The target is a bacterial fasciclin domain-containing protein.

Target sequence: MKKMLVLTAMMFATPAFAGGGSAVPTGNTIAAIVSNDPNFSTLLTAVQAAGLASTLSSAGPFTVFAPTNAAFAKVPQDQLTALLNDPAALKALLLYHVVPGRVTAAQVVTLSTAKTVNGANVTIAVNGGTVSINDATVTKTDIAASNGIIHVIDTVLMP

Starting minibinder sequence: MNYDLRRMYRIIERLKSQGRLDEEAEQRAYTFVRMMEDVIRQADSEAEKEQYFRNFENYALDYQ

Modelled complex:
């Protein structure tokens, strides 16, 4: 008839803050995403050789058109080697892949050009649902980073 | 503040005073300059720093 219940001990000691549904920005910087994805290992090498790792970790926000290893494989090897040994030229090339601000795929398809941090434009075209940046095809969009957005491209952008 | 960075900020302030930068364009211009702060700090020569100012000047031409 008398019940010794431990259940009474649970009516206190509650966590006061049950998840508020807050959209806390989580996830990695653009630099971290590039560092952790083996498909960007050549891009990571280029970023490091240019001294841009800290720049791509900065607050932004900015948008990067990120070439894959397959994209870099289209660059003649002597040309790639020369770039990797010329940090100023490599930096200029890499900044041509950077647009200030968070530019989503939905926004990209409304533009005919975008001005890069290199100071020169890229040309944007949309044909049959395919988005091109100059002669590069966008293969994956809207990879969210804490400091911006990555769009994956199949060809290195040359100014 | 670095001379080249100061020149970039003066361009932003001029464009703002002329009403040529909406809120989004203003933030993108400041983001550009913040990225140049790091790049200029690493620069090996005054010619390289001047080139980074030219990059921003070319960027800003769209808002002239």
């Amino acid at each position: 008839m008398k019940k010794m219940l431990v259940l009474t001990a649970m009516m206190f000691a509650t966590p006061a803050f049950a998840g508020g549904g807050s959209a806390v920005p989580t996830g990695n910087t653009i630099a971290a995403i590039v560092s952790n994805d083996p498909n960007f290992s050549t891009l990571l090498t280029a970023v490091q050789a240019a001294g841009l790792a800290s720049t791509l970790s900065s607050a932004g926000p900015f948008t990067v058109f990120a070439p894959t290893n397959a994209a870099f494989a289209k660059v003649p090897q002597d040309q790639l080697t020369a770039l990797l040994n010329d940090p100023a030229a490599l930096k200029a090339l890499l900044l041509y892949h950077v647009v200030p601000g968070r530019v989503t795929a939905a926004q990209v398809v409304t533009l005919s050009t975008a001005k890069t941090v290199n100071g020169a434009n890229v040309t944007i075209a949309v044909n049959g649902g395919t988005v091109s940046i100059n002669d590069a095809t966008v293969t994956k969009t809207d990879i969210a980073a804490s400091n911006g957005i990555i769009h994956v491209i199949d060809t290195v952008l040359m100014p | 503040m670095n001379y080249d960075l100061r020149r970039m900020y003066r361009i932003i302030e001029r464009l703002k005073s002329q009403g040529r930068l909406d809120e989004e364009a203003e933030q993108r211009a400041y983001t550009f300059v913040r990225m140049m702060e790091d790049v200029i700090r690493q620069a090996d020569s005054e010619a390289e720093k001047e080139q980074y100012f030219r990059n921003f000047e070319n960027y800003a031409l769209d808002y002239q």

All structures and binding outcomes here are computed predictions, not measurements.

Problem: What does A25G, in binder helix 2, do to the starting design?

Solution: The variant ranks far lower. A25 has no steady target contact, yet the glycine variant cannot be placed reliably. Contacts do not explain this, though flexible glycine may destabilize the helix.

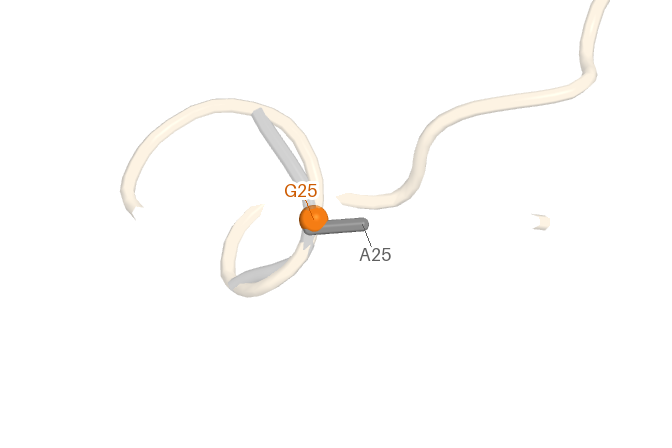
A25G overlaid on the earlier pose, with the old residue gray and the new orange; target residues, blue when drawn, are out of range. The close-ups each come from a single predicted structure, whose polar contacts are dashed; the description keeps to bonds found in a majority of the models.

Problem: How do E48L and D62Y fare together in helix 3?

Solution: The calculation strongly disfavors them. Binder E48 and D62 form salt bridges with target K91 and K115, respectively, and the variant has no dependable pose. Neither replacement is charged, so losing these pairings is a plausible cause.

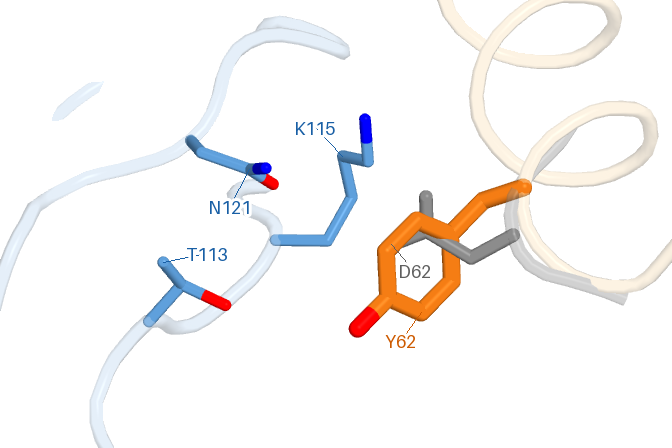
D62Y overlaid on the earlier pose, near target T113, K115 and N121.

Problem: What happens with T31V in helix 2 and E57K in helix 3?

Solution: This variant ranks higher and becomes the best design so far. Binder V31 keeps threonine's packing against target G60 and P100 and adds P61. Trading a hydroxyl for a methyl may suit these nonpolar proline rings. Binder position 57 has no steady contact before or after, but its charge reversal could also contribute.

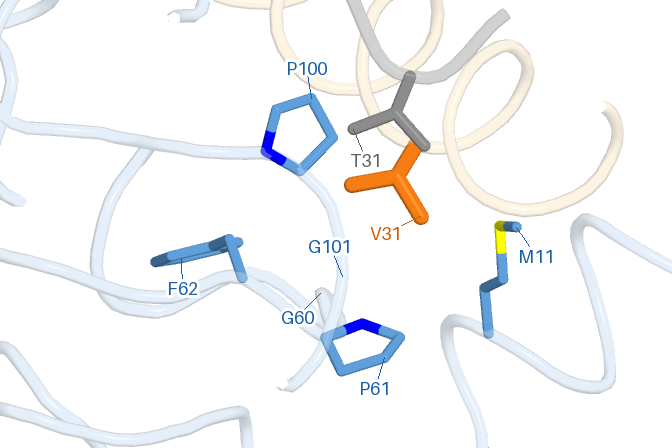
T31V with target G60, P61, F62 and P100.

Problem: With those mutations kept, what follows from Q27R in helix 2 and N58D in helix 3?

Solution: The pair is computed to be very unfavorable. Binder Q27 has no lasting target contact, while N58 rests against target G119. No reliable complex emerges to show what either new charge does.

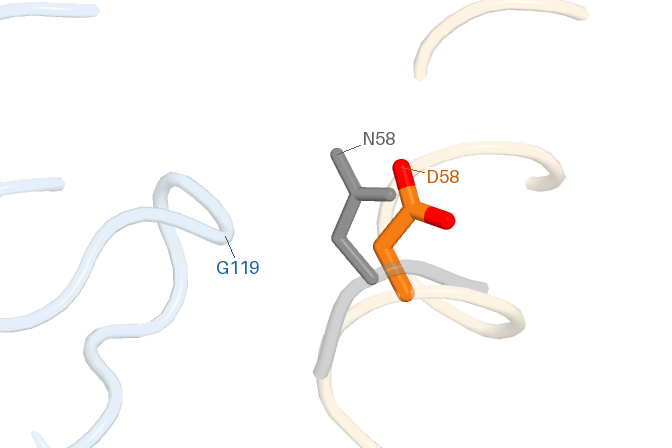
N58D beside target G119.

Problem: What if N58D is paired with R34Y in helix 2?

Solution: The variant ranks far below the best design so far, and its placement is uncertain. Binder R34 hydrogen-bonds to the backbone of target G60, which tyrosine may be unable to reach. Its effect cannot be separated here from that of N58D.

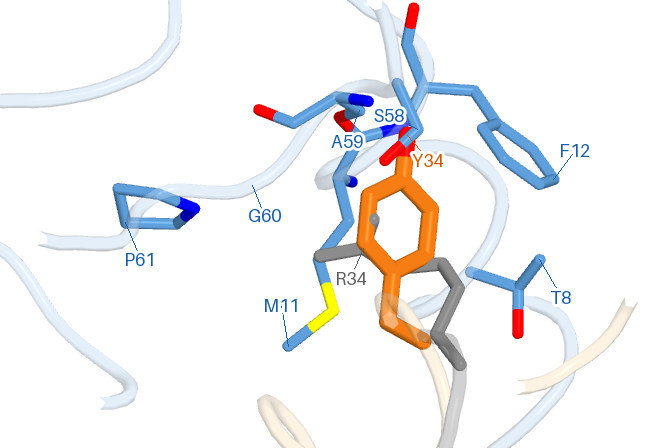
R34Y overlaid on the earlier pose, near target S58, A59, G60 and P61.

Problem: How does helix 2 respond to Q27R with M35V?

Solution: The calculation favors this variant, and both mutations are carried forward. Binder M35 lies against target T55, F62, V98 and V117, whereas the shorter valine keeps only T55 and F62. Binder position 27 still has no steady contact. Elsewhere, binder F32 gains packing with target G119, and binder D38 loses its hydrogen bond to target S54. A compact side chain may let the helix settle differently, but neither mutation can be credited alone.

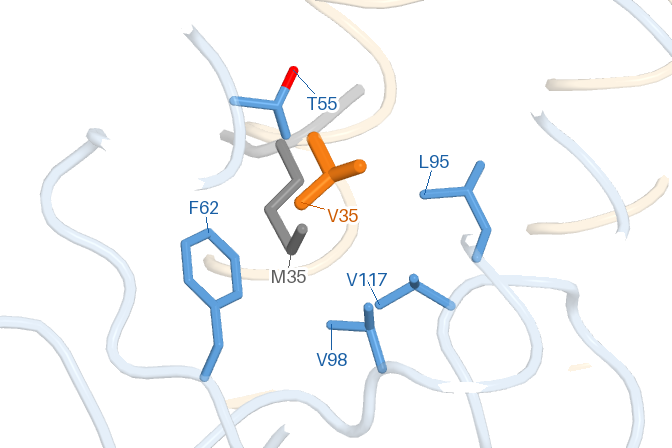
M35V with target T55, F62, L95, V98 and V117.

Problem: What comes of V39W in helix 2 with Y59V in helix 3?

Solution: The ranking falls sharply, and no convincing pose remains. Binder V39 packs against target K91, and binder Y59 against target P100 and K115, with a backbone hydrogen bond to the latter. Tryptophan may crowd the first site, while valine may leave the second underfilled.

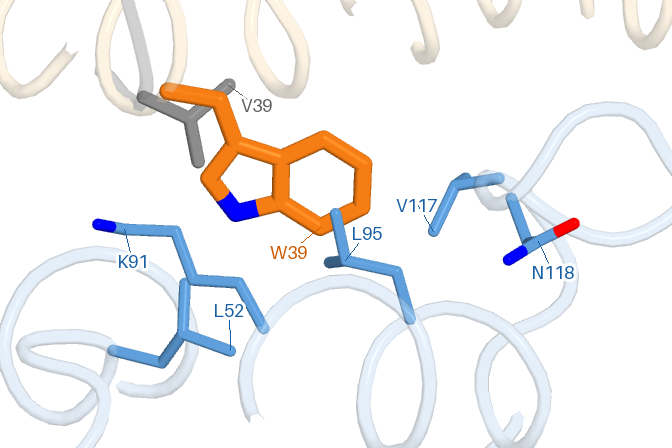
V39W overlaid on the earlier pose, near target L52, K91 and L95.

Problem: Where do Q42V in helix 2 and E48D in helix 3 leave the design?

Solution: It ranks much lower, without a trustworthy pose. Binder Q42 hydrogen-bonds to target K91 and the backbone of target G51, while binder E48 forms a salt bridge with K91. Valine's side chain cannot make hydrogen bonds, and aspartate keeps the charge but may lack the reach.

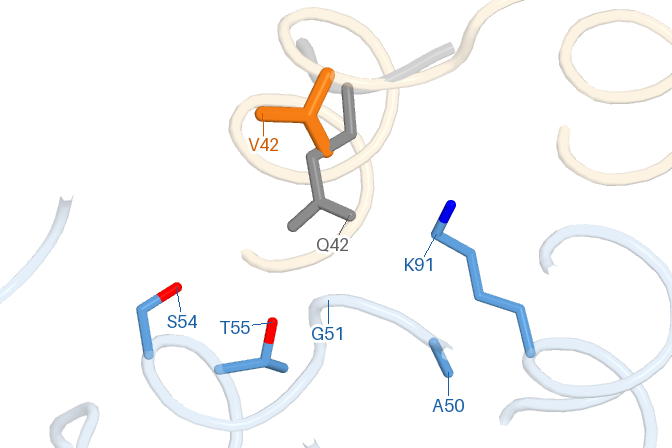
Q42V overlaid on the earlier pose, near target G51, T55 and K91.

Problem: What is the effect of R28Y and V39Y, both in helix 2?

Solution: They are heavily disfavored. Binder R28 lies along target P100 and G101, and binder V39 against target K91. Rigid rings might fit poorly at either site, although the variant's pose is too uncertain to tell.

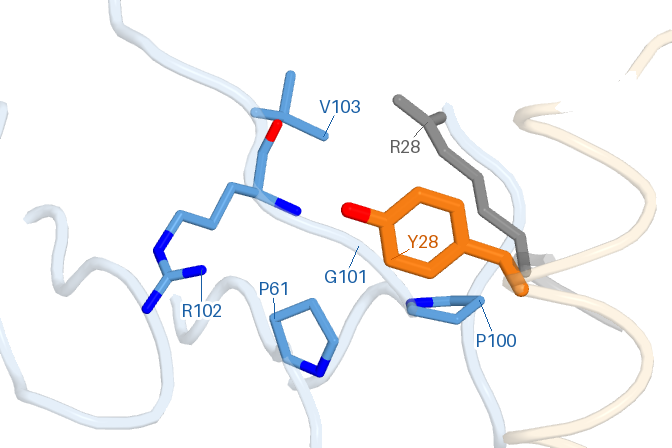
R28Y overlaid on the earlier pose, near target P61, P100 and G101.

Problem: How does V35Q in helix 2 combine with D62Y in helix 3?

Solution: The combination is computed to be highly unfavorable and has no settled pose. Binder V35 packs against target T55 and F62, where a polar amide could be costly to bury. Binder D62 now only grazes target K115 and N121, but its replacement may still matter.

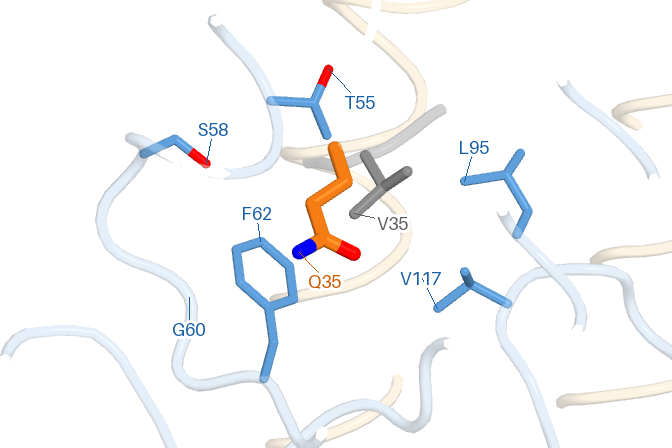
V35Q overlaid on the earlier pose, near target T55, F62 and V117.

Problem: What does R28Y do alone?

Solution: It ranks far lower. Replacing the arginine that lies against target P100 and G101 is enough to lose a reliable pose. This suggests that the site suits a flexible or positively charged side chain better than an aromatic ring.

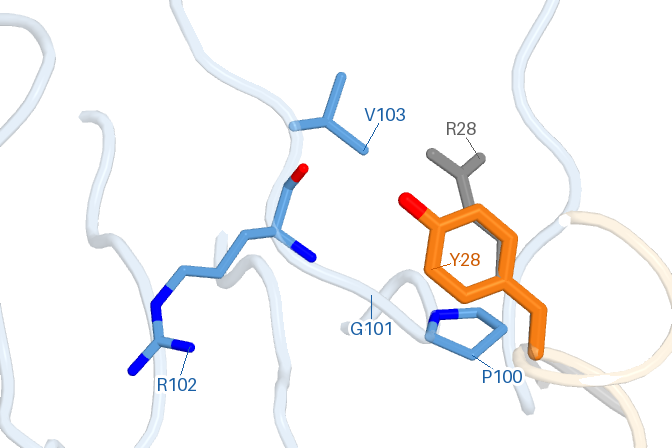
R28Y overlaid on the earlier pose, near target P100, G101, R102 and V103.

Problem: How do V39M in helix 2 and Y52L in helix 3 compare with the best design so far?

Solution: The calculation disfavors them by a wide margin and cannot place the binder with confidence. Binder V39 sits against target K91, which binder Y52 only brushes. Every larger residue tried at position 39 accompanies a steep drop, hinting at limited room, but each comes with another mutation.

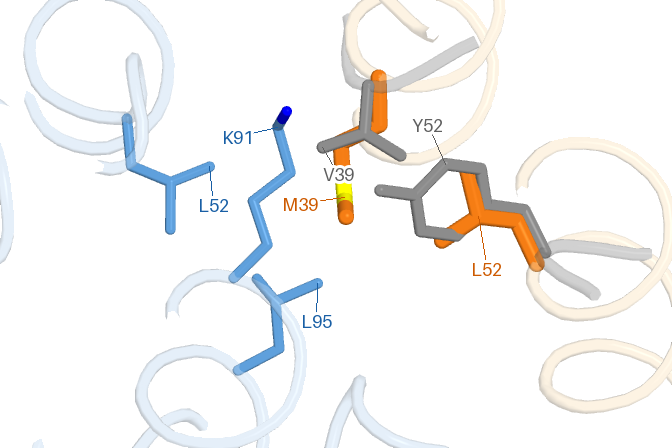
V39M and Y52L overlaid on the earlier pose, near target L52, K91 and L95.

Problem: What about F32Y and D38E in helix 2?

Solution: These conservative mutations rank far lower and leave the pose unresolved. Binder F32 packs against target V117 and G119, and binder D38 hydrogen-bonds to target T55. The added hydroxyl may be awkward to bury, or the longer acid may misalign that bond.

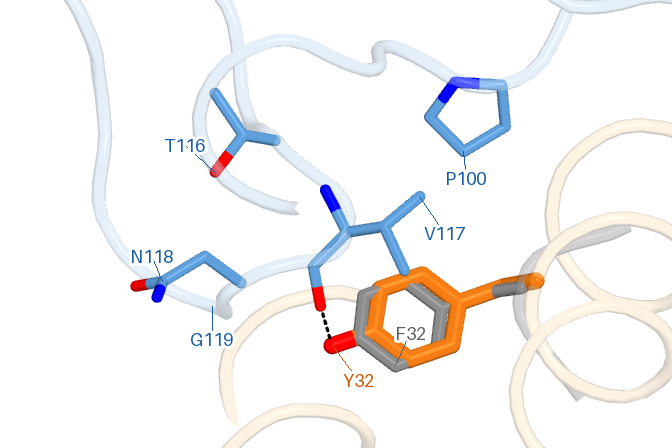
F32Y with target P100, V117 and G119.

Problem: How does L61K in helix 3 fare?

Solution: It is computed to be favorable and joins the best design so far. Neither leucine nor lysine makes steady contact with the target, so contacts do not explain the gain. Lysine may simply suit a position exposed to water.

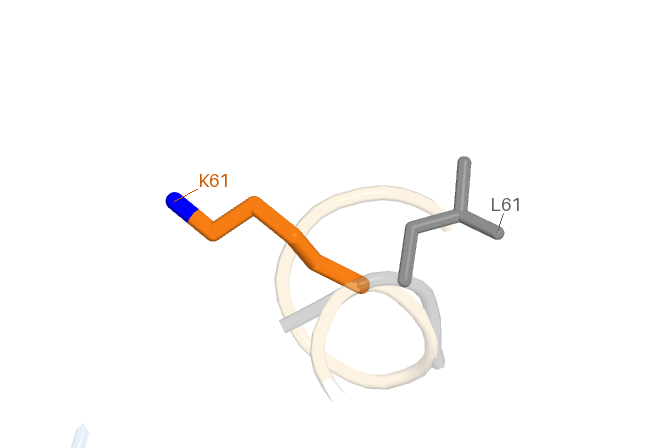
L61K, with no target residue close enough to draw.

Problem: With K61 in place, what does R34Y do by itself?

Solution: The variant ranks much lower. Binder Y34 rests against target S58, and arginine's hydrogen bond to the backbone of target G60 is gone. The new packing apparently does not make up for that bond.

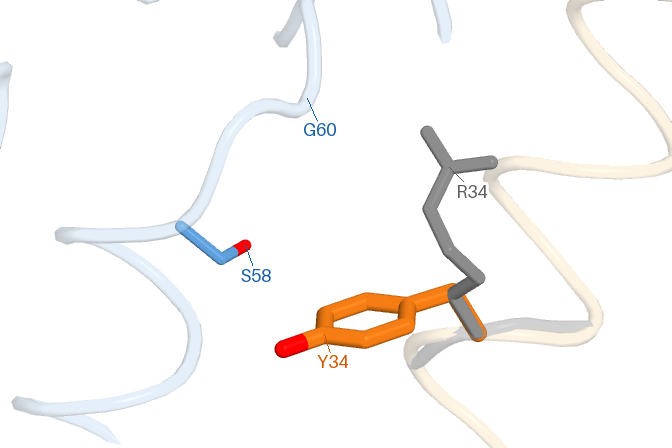
R34Y with target S58 and G60.

Problem: And what does N58D do by itself?

Solution: The ranking is essentially unchanged, and the binder keeps N58. Asparagine and the similarly shaped aspartate both pack against target G119. Since Q27R is also tolerated in another variant, the earlier drop with that pair may depend on their combination or on the surrounding sequence.

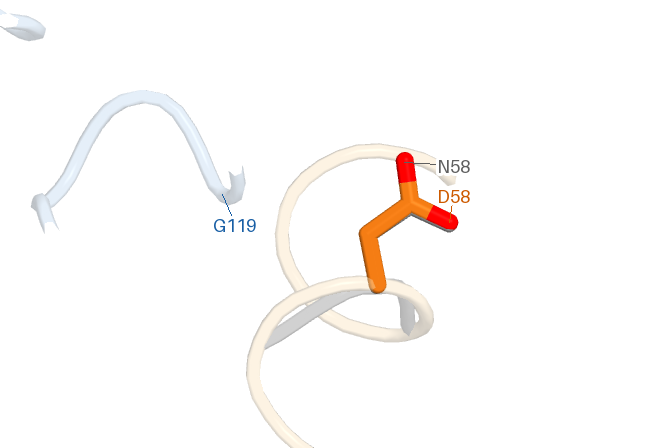
N58D beside target G119.

Problem: What results from I11R in helix 1 together with R34Y?

Solution: The pair is strongly disfavored, with no reliable pose. Binder I11 has no steady target contact, though a charge there might disturb the fold. R34Y, which alone loses the bond to target G60, could be enough to explain the drop.

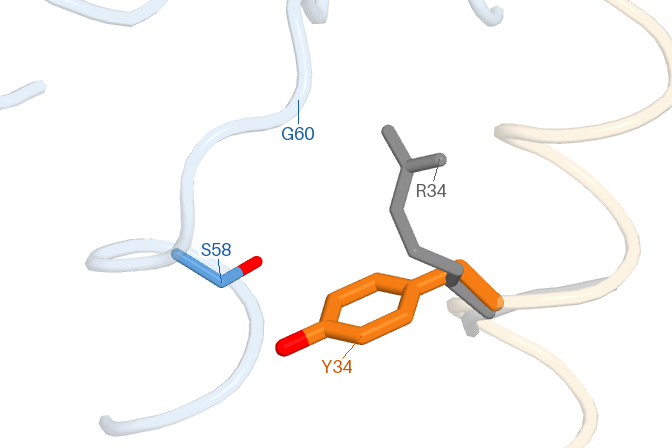
R34Y overlaid on the earlier pose, near target S58 and G60.

Problem: How does Y9L in helix 1 fare alongside R34Y?

Solution: This variant ranks far lower. Binder position 9 has no steady target contact with either residue. Binder Y34 again trades the hydrogen bond to target G60 for packing against S58, supporting the inference that this bond matters.

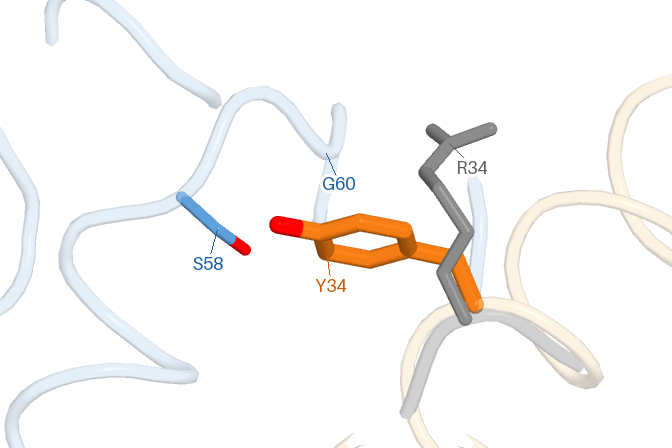
R34Y beside target S58 and G60.

The best design overall carries Q27R, T31V, M35V, E57K and L61K. It ranks far higher than the start, and its interface is predicted with confidence.

Final sequence: MNYDLRRMYRIIERLKSQGRLDEEAERRAYVFVRVMEDVIRQADSEAEKEQYFRNFKNYAKDYQ

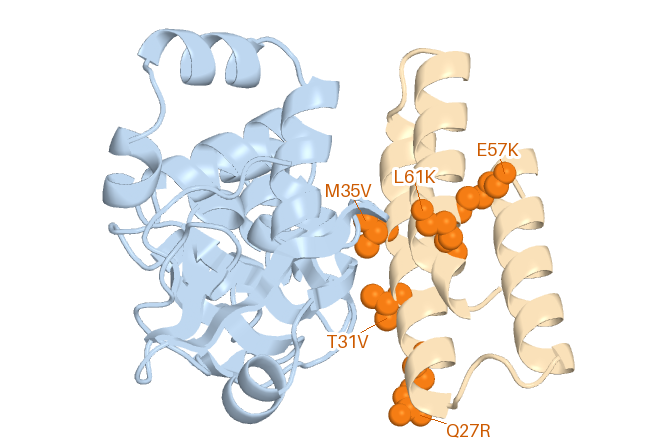
The final complex, with the target pale blue, the binder pale orange and the side chains that differ from the start as orange spheres.

The predictions favor a binder whose helix 2 presents compact nonpolar side chains: V31 against target G60, F62 and P100, V35 against target T55, F62 and, in the final model, V117, and V39 against target K91. Binder F32 adds a nonpolar ring against target V117 and G119, and R28 lays a long, flexible chain along target P100. Polar groups surround this packing, with binder R34 hydrogen-bonding to the target's G60 backbone, D38 to its T55, and Q42 to its K91 and G51 backbone.

On helix 3, the favored design sets aromatic Y59 and Y63 and acidic D62 against target K115. The binder's N55 hydrogen-bonds to the backbone of target N118, and position 58 accepts asparagine or aspartate beside target G119. Away from the interface, lysine is favored over leucine at binder position 61.

The predictions argue most clearly against glycine at binder position 25 and tyrosine at 28 or 34. On the weaker evidence of paired mutations, they also discourage enlarging V39, making position 32 or 35 more polar, shrinking Y59, and replacing D38, Q42, E48 or D62.